# Mutating a minibinder against a Pseudomonadaceae DUF3261 protein

The target is a DUF3261 domain-containing protein from Pseudomonadaceae.

Target sequence: MIRCWPLLLALLLGACSHQAPLPEAAPALDWPLQLHVLRQQDDQRQDWLLVVQREDGALRWSLLDPLGIPRARQRLVQQDWQNDGLLPPNPEARELFAALLFALTPTEELAQRYPSVRWTADDKARQLFDNGQPRWRVAYRAPLDFDLVAADGLHYRVTALPAHERGATP

Starting binder: MKYEIVKLFKKIKDDLYLSIFILPPFEDEKYYIVWIDLLKKEGDDYEPLGMDSFWATKKEYKKLKKLVEKLKKEQ

In silico complex, binder last:
């Protein structure tokens, strides 16, 4: 009745290959980032606030709903996701955060940050390929204003929020 | 009328593949977002040879959608 244990092990290894690609090192960006994420799937839409902070060699990701209730909290430490606080793992959030790292990486850094995956990029758009198929598509209006399409047609519109502390005015 | 993603992945000849992905506009926006890729099959993987993306008018979208539907039926 039961198949060989090696067959079960092979299935587990195949499941691990579903991990979202991560860059070799975090891009050098103006932390913290405060982003509005508009999520649309079919006829359903959701608005989220995403805050990304650098803390002691890690990136701390906080995804909040419009009421300020956390939907995901994760830390990224050396390409390893870790839960941050009491929330359970959120696979969609981890996929989104990985895709955002790809979308936010300056074009000139992509080859260094993503040496083991195939991608295309210009000043208007990017795609990352996994197993020969597009996994993420990005269309830019500006570096911090873009549309991101993930698996199963899950669509995110990402824009930087006005930040008072961003005060770049001289 | 409704939220609809139009996509195609089709062999065009030999080892060349065409990928089209069309994203509808949000709400009252008027432009569709289009990605078009030319891919070369290499073993079990695909190498992107080129990518183009652009915003399409509704008129252009209707033409592209009809083309995609025709190409799907010509399997």
């Amino acid at each position: 009745m039961i198949r060989c244990w090696p067959l079960l092990l092979a299935l587990l290894l195949g499941a691990c290959s579903h991990q979202a690609p991560l860059p070799e090192a975090a891009p050098a960006l103006d932390w913290p980032l405060q982003l509005h994420v508009l999520r649309q799937q079919d006829d359903q839409r959701q608005d989220w606030l995403l805050v990304v902070q650098r803390e002691d060699g890690a990136l701390r990701w906080s995804l909040l709903d419009p009421l300020g209730i956390p939907r995901a909290r994760q830390r990224l430490v050396q390409q390893d996701w870790q839960n941050d606080g009491l929330l359970p793992p959120n696979p969609e959030a981890r996929e989104l955060f990985a895709a955002l790292l790809f979308a936010l990486t300056p074009t000139e850094e992509l080859a260094q940050r993503y040496p083991s995956v195939r991608w295309t990029a210009d000043d208007k758009a990017r795609q990352l390929f996994d197993n020969g198929q597009p996994r993420w598509r990005v269309a830019y209006r500006a570096p911090l204003d873009f549309d991101l399409v993930a698996a199963d047609g899950l669509h995110y519109r990402v824009t930087a929020l006005p930040a008072h502390e961003r005060g770049a005015t001289p | 009328m409704k939220y609809e993603i139009v996509k195609l992945f089709k062999k065009i000849k030999d080892d060349l593949y065409l990928s089209i992905f069309i994203l509808p506009p949000f709400e009252d926006e008027k432009y569709y977002i289009v990605w078009i890729d030319l891919l070369k099959k290499e073993g079990d993987d695909y190498e992107p040879l080129g990518m183009d993306s652009f915003w399409a008018t509704k008129k252009e979208y209707k033409k592209l959608k009809k083309l995609v539907e025709k190409l799907k039926k010509e399997q």

Every structure and outcome here is a computed prediction rather than a laboratory measurement.

## Step 1: Phe21→Glu and Trp35→Phe

On neighbouring binder strands, Phe21 rests against target Arg137 and Val149, while Trp35 covers Gln127, Arg137, Val138, Ala139 and Val149 and hydrogen-bonds to the Val138 backbone. Set against the current lead, here the starting design, the variant is indistinguishable in predicted binding and is not kept.

Phe35 loses the hydrogen bond and target Gln127 but retains the other packing. Binder Glu21 gives up Val149 and, like binder Asp37, forms a salt bridge with target Arg137. Charge pairing may offset the lost contacts.

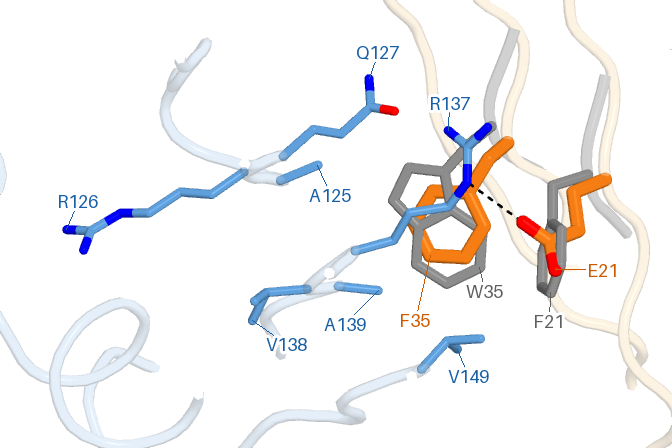
Trp35→Phe and Phe21→Glu near target Gln127, Arg137, Val138 and Val149, with old side chains gray, new ones orange and target residues blue. Dashes in these pictures mark polar contacts in a single prediction; the discussion ignores those that don't recur across predictions.

## Step 2: Phe9→Tyr, Glu27→Lys, Glu29→Asn and Tyr46→Phe

Binder Phe9 grazes target Gln133 and Tyr46 lies against Gly132, while the loop residues Glu27 and Glu29 pair with target Arg45 and Arg157. By the model's reckoning, the variant is a far weaker binder than the current lead.

It cannot be placed reliably on the target. Removing acids that face arginines is a plausible cause, though no mutation is tested alone.

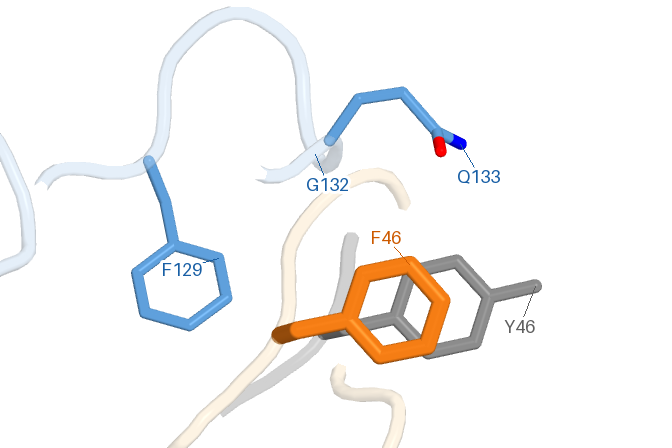
Tyr46→Phe beside target Phe129, Gly132 and Gln133.

## Step 3: Phe26→Glu

Phe26 reaches from a binder loop onto target Leu38, Gln40, His155 and Arg157. With glutamate there, the binder ends up binding worse in the prediction.

No dependable arrangement emerges. Despite the nearby arginine, a carboxylate is probably a poor substitute for a broad nonpolar ring.

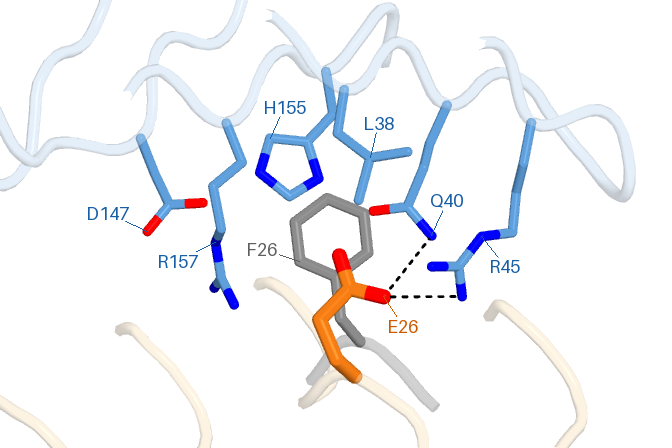
Phe26→Glu among target Leu38, Gln40, His155 and Arg157.

## Step 4: Trp35→Gln and Met51→Trp

Binder Trp35 covers the patch around target Val138, and Met51, on the fourth strand, touches target Thr120, Ala121 and Ala125. The computed verdict is a binder likely much looser than the current lead.

Its position on the target is uncertain. Glutamine may leave the patch poorly covered, tryptophan may crowd the methionine's site, or both.

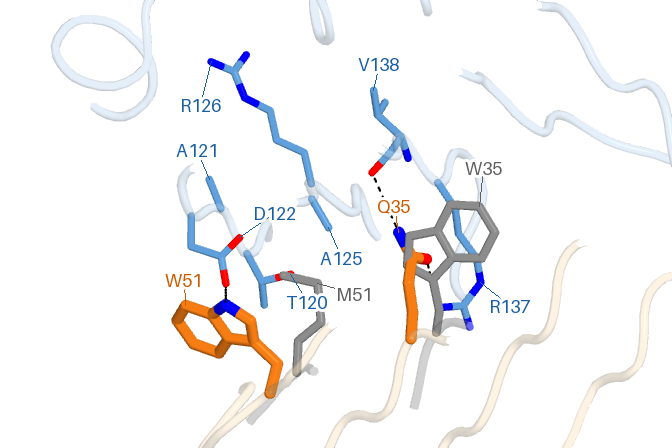
Trp35→Gln and Met51→Trp near target Thr120, Ala125, Arg137 and Val138.

## Step 5: Ser53→Glu

Ser53, on the binder's fourth strand, only brushes target Lys124 and Ala125. Relative to the current lead, the mutation is predicted to make a poorer binder.

The model finds no convincing complex, so contacts cannot explain the loss. A nearby lysine evidently does not guarantee that an acid will help.

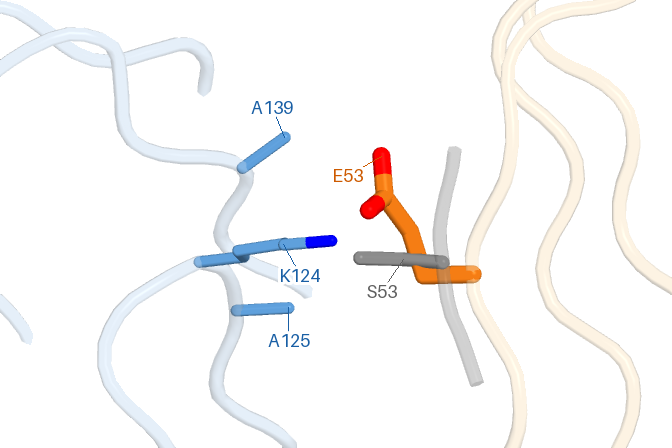
Ser53→Glu near target Lys124, Ala125 and Ala139.

## Step 6: Tyr3→Met

Near the binder's N-terminus, Tyr3 leans on target Gln40 and Asp42. Compared with the current lead, the methionine variant is indistinguishable in modelled binding, and the lead is unchanged.

Met3 retains only the contact with target Gln40, suggesting that the aromatic ring adds little.

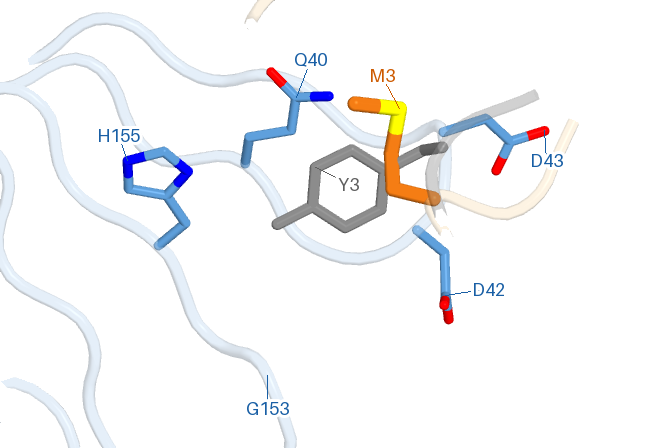
Tyr3→Met beside target Gln40, Asp42 and His155.

## Step 7: Tyr3→Arg

The same binder tyrosine, lying against target Gln40 and Asp42, now becomes arginine. The model rates this variant a far stronger binder, and it becomes the current lead.

Arg3 still packs against target Gln40 and adds a hydrogen bond to His155. A long chain with a hydrogen-donating tip probably supplies what methionine cannot. No salt bridge to target Asp42 or Asp43 appears.

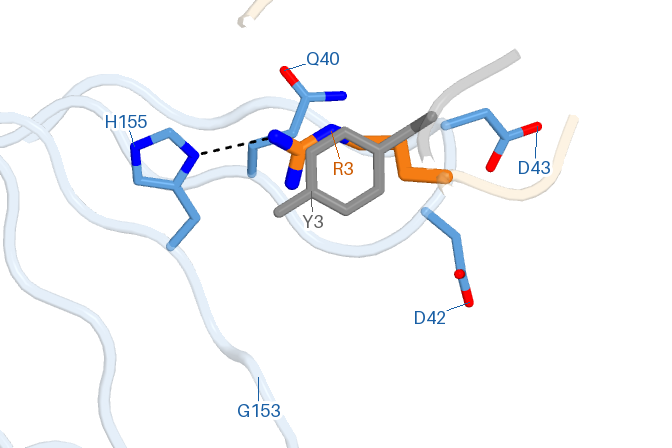
Tyr3→Arg beside target Gln40, Asp42, Asp43 and His155.

## Step 8: Phe21→Val and Asp52→Leu

Binder Phe21 spans target Arg137 and Val149, and Asp52 forms a salt bridge with target Lys124. With both mutations, predicted binding ends up worse.

Val21 scarcely reaches Arg137, and Leu52 has no lasting partner. Binder Glu27 gains a backbone hydrogen bond to target Gln40, but Arg3 and Leu23 lose target His155, and Ile5 loses Gly153. Valine may be too short, with no charge to compensate, although the mutations are not separated.

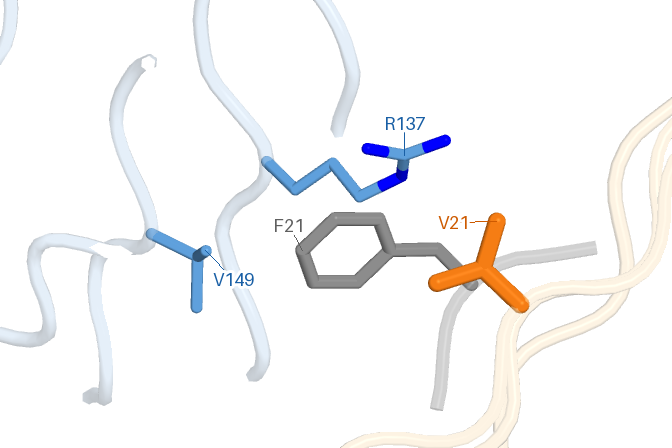
Phe21→Val opposite target Arg137 and Val149.

## Step 9: Phe26→His

Histidine replaces the binder ring that rests on target Leu38, Gln40, His155 and Arg157. The prediction points to a binder much looser than the current lead.

His26 hydrogen-bonds to target Gln40 and Asp147 and stays against Arg157, but leaves Leu38 and His155. Binder Arg3 gains a hydrogen bond to target Gln40, and Glu29 a salt bridge to Arg141. These polar gains apparently cannot repay the lost nonpolar packing.

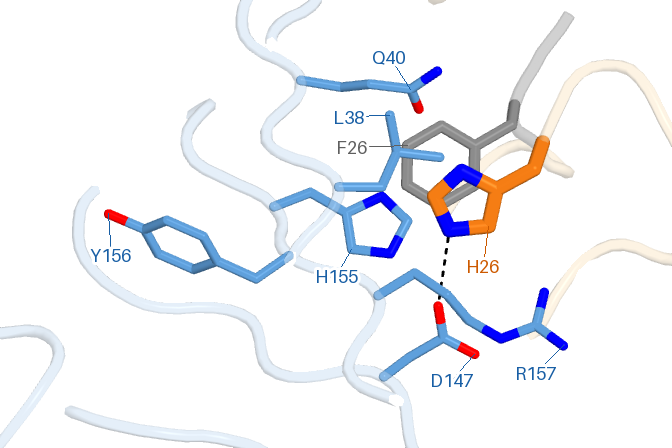
Phe26→His among target Leu38, Gln40, Asp147, His155 and Arg157.

## Step 10: Phe26→Asp

Binder Phe26, on the patch around target Leu38, is next exchanged for a short acid. Relative to the current lead, this makes a far poorer binder in the model.

Asp26 hydrogen-bonds to target Gln40 and pairs with Arg45, but the ring's packing is gone. Binder Arg3 also stops packing on target Gln40, and Met51 leaves Ala125. Again, covering the patch seems to matter more than polar bonds.

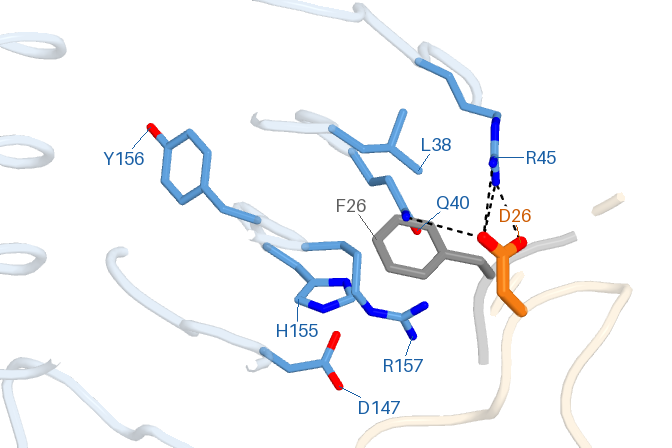
Phe26→Asp among target Leu38, Gln40, Arg45 and Arg157.

## Step 11: Ser19→Asp, Asp37→Asn, Tyr46→Phe and Trp55→Phe

Across the binder's sheet, Ser19 skims target Pro134 and Arg137, Asp37 hydrogen-bonds to Gln127, Tyr46 meets Gly132, and Trp55 lies on Ala139, Tyr140 and Arg141. Set against the current lead, the variant has superior predicted binding, and all these mutations carry forward.

Asp19 forms a salt bridge with target Arg137, and Asn37 preserves the Gln127 bond. Phe46 keeps Gly132 and adds a backbone hydrogen bond with target Arg118, while Phe55 only grazes Arg141. The salt bridge may contribute, but credit belongs to the group.

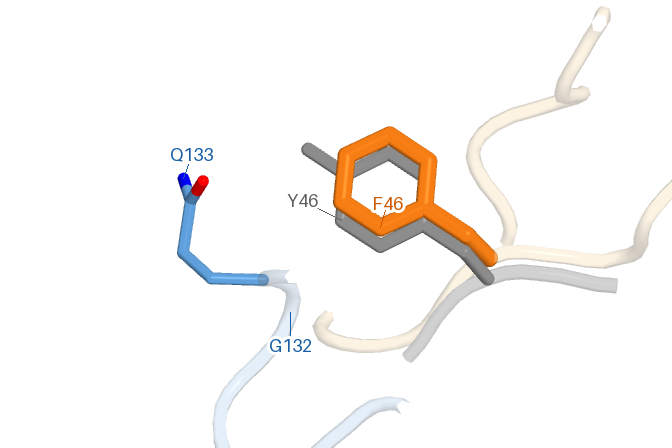
Tyr46→Phe beside target Gly132 and Gln133.

## Step 12: Phe26→Asp in the updated lead

Binder Phe26 still lies on target Leu38, Gln40, His155 and Arg157 when aspartate is tried again. By the model's reckoning, the variant is a weaker binder than the current lead.

Asp26 again engages target Gln40 and Arg45, and binder Arg3 again loses its Gln40 packing. A new salt bridge from binder Lys7 to target Asp152 does not appear to make up for the ring.

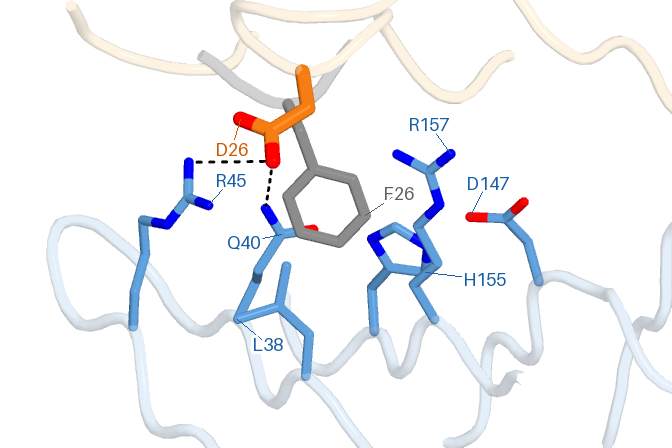
Phe26→Asp near target Leu38, Gln40, Arg45 and His155.

## Step 13: Ile33→Lys

Ile33, on the binder's third strand, sits against target Asp147. With lysine in its place, the binder is expected to bind worse.

Lys33 forms a salt bridge with Asp147 but also approaches target Arg141. Binder Asp28 gains a pairing with target Arg157, while Glu29 comes close to the like-charged Asp147. Repulsion on this mixed-charge surface probably outweighs the attraction.

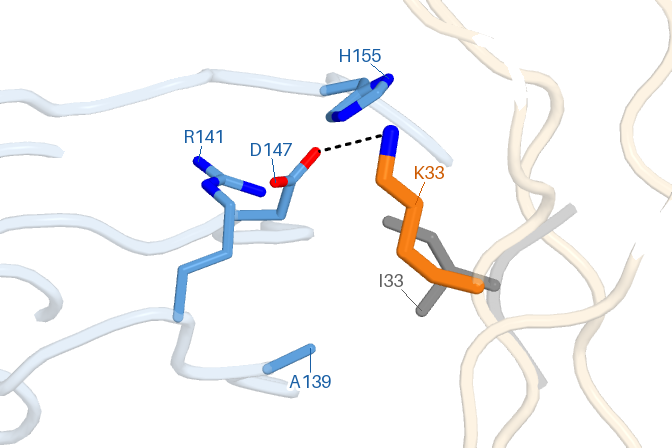
Ile33→Lys near target Arg141 and Asp147.

## Step 14: Asp14→Gly and Asp52→Ile

In the current lead, neither Asp14, in a binder loop, nor Asp52, on the fourth strand, holds a persistent target contact. The computed result is a binder likely tighter than that lead, and both mutations are kept.

Neither new residue engages the target steadily, so contacts do not explain the gain. Glycine often eases turns and isoleucine favors strands, so the effect may lie in the binder's own fold.

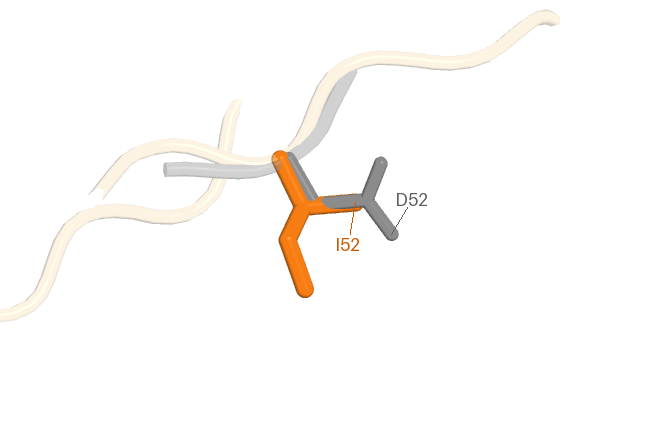
Asp52→Ile, with no target residue close enough to be drawn.

## Step 15: Ile5→Pro, Phe9→Gln, Asp45→Gly and Pro48→Ile

Binder Ile5 touches target Gly153, Phe9 grazes Gln133, Asp45 pairs with Arg118, and Pro48 rests on Arg118, Thr120 and Phe129. Relative to the current lead, these mutations make a poorer predicted binder.

Gln9 hydrogen-bonds to target Gln133 and Ile48 adds Trp119. However, Pro5 loses Gly153, Gly45 forfeits the salt bridge, and binder Met51 leaves target Ala121. The losses presumably dominate, though none is isolated.

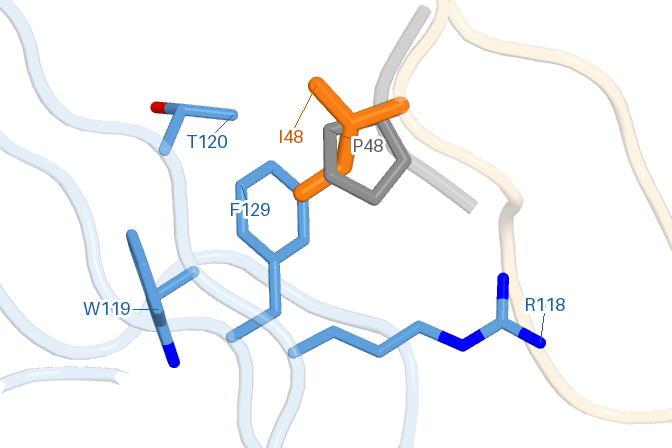
Pro48→Ile against target Arg118, Trp119, Thr120 and Phe129.

## Step 16: Arg3→Tyr, Phe21→Leu, Pro24→Lys and Glu47→Asp

Binder Arg3 engages target Gln40 and His155, Phe21 covers Arg137 and Val149, Pro24 brushes His155, and Glu47 pairs with Arg118. Compared with the current lead, the variant's modelled binding is far inferior.

Tyr3 trades the His155 bond for one to the target's Gly153 backbone, Leu21 loses Val149, Asp47 loses its salt bridge, and Lys24 stays marginal. Binder Trp35 also loses its hydrogen bond. Reversing step 7 probably accounts for part of the decline.

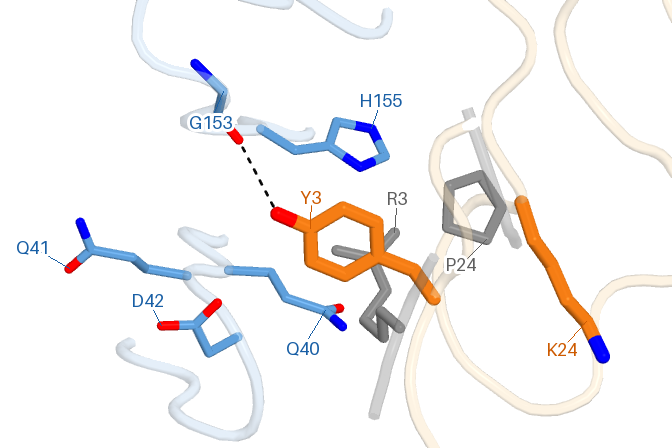
Arg3→Tyr and Pro24→Lys near target Gln40, Asp42, Gly153 and His155.

## Step 17: Leu23→Met

Leu23, on the binder's second strand, lies against target Val149 and His155. The model judges the methionine variant a stronger binder, and it becomes the current lead.

Met23 keeps the same partners, and binder Phe55 now settles on target Ala139. The flexible, unbranched chain may let the surfaces fit more closely.

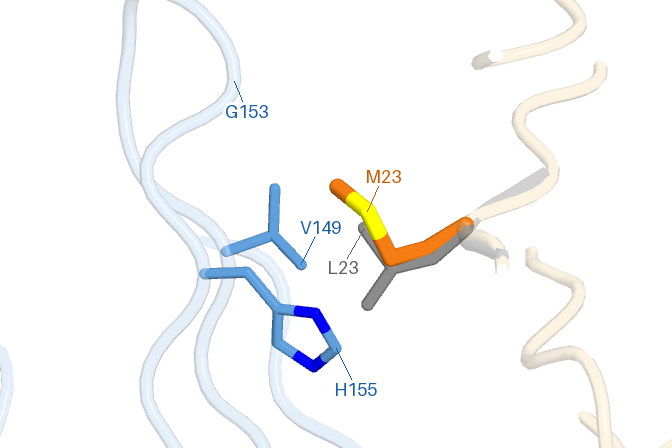
Leu23→Met beside target Val149, Gly153 and His155.

## Step 18: Trp35→Lys and Glu47→Trp

Binder Trp35 covers the patch around target Val138, and Glu47 rests against target Arg118. With both replaced, the binder ends up binding far worse in the prediction.

No reliable complex is found. Lysine would put a positive charge on a largely nonpolar patch beside target Arg137, a likely penalty, although Trp47 may share responsibility.

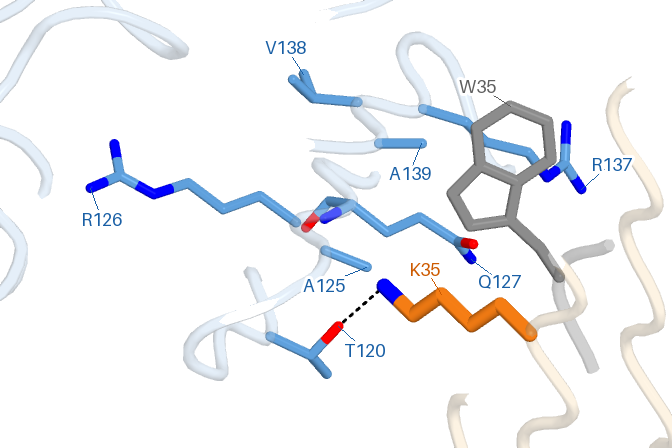
Trp35→Lys near target Gln127, Arg137, Val138 and Ala139.

## What the target asks of a binder

The best design is the lead from step 17, carrying Tyr3→Arg, Asp14→Gly, Ser19→Asp, Leu23→Met, Asp37→Asn, Tyr46→Phe, Asp52→Ile and Trp55→Phe. It has a confidently modelled interface and is predicted to bind far better than the starting design.

Final binder: MKREIVKLFKKIKGDLYLDIFIMPPFEDEKYYIVWINLLKKEGDDFEPLGMISFFATKKEYKKLKKLVEKLKKEQ

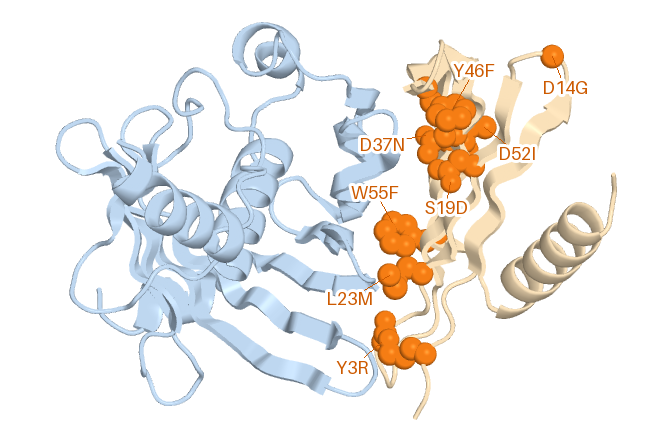
The whole final complex, with the target pale blue, the binder pale orange and side chains that differ from the start as orange spheres.

The predictions favor nonpolar coverage of the target's strands. Binder Phe26 belongs over target Leu38 and His155, and an aromatic residue at position 35 over Val138, Ala139 and Val149. Binder Phe21 and Met23 complete the packing around target Val149, while Pro48 and Met51 cover Thr120.

Around this core, they favor arginine at binder position 3, reaching target His155. The best design also sets acids against target arginines, with binder Asp19 facing Arg137, Glu29 facing Arg157, and Glu42 and Asp45 facing Arg118, although none is tested alone.

They disfavor histidine or acids at binder position 26, lysine at 33 and glutamate at 53. On evidence from combined mutations only, they also disfavor glutamine or lysine at 35 and smaller aliphatic residues at 21. A new salt bridge or hydrogen bond is not expected to help much if it costs core packing or brings like charges together.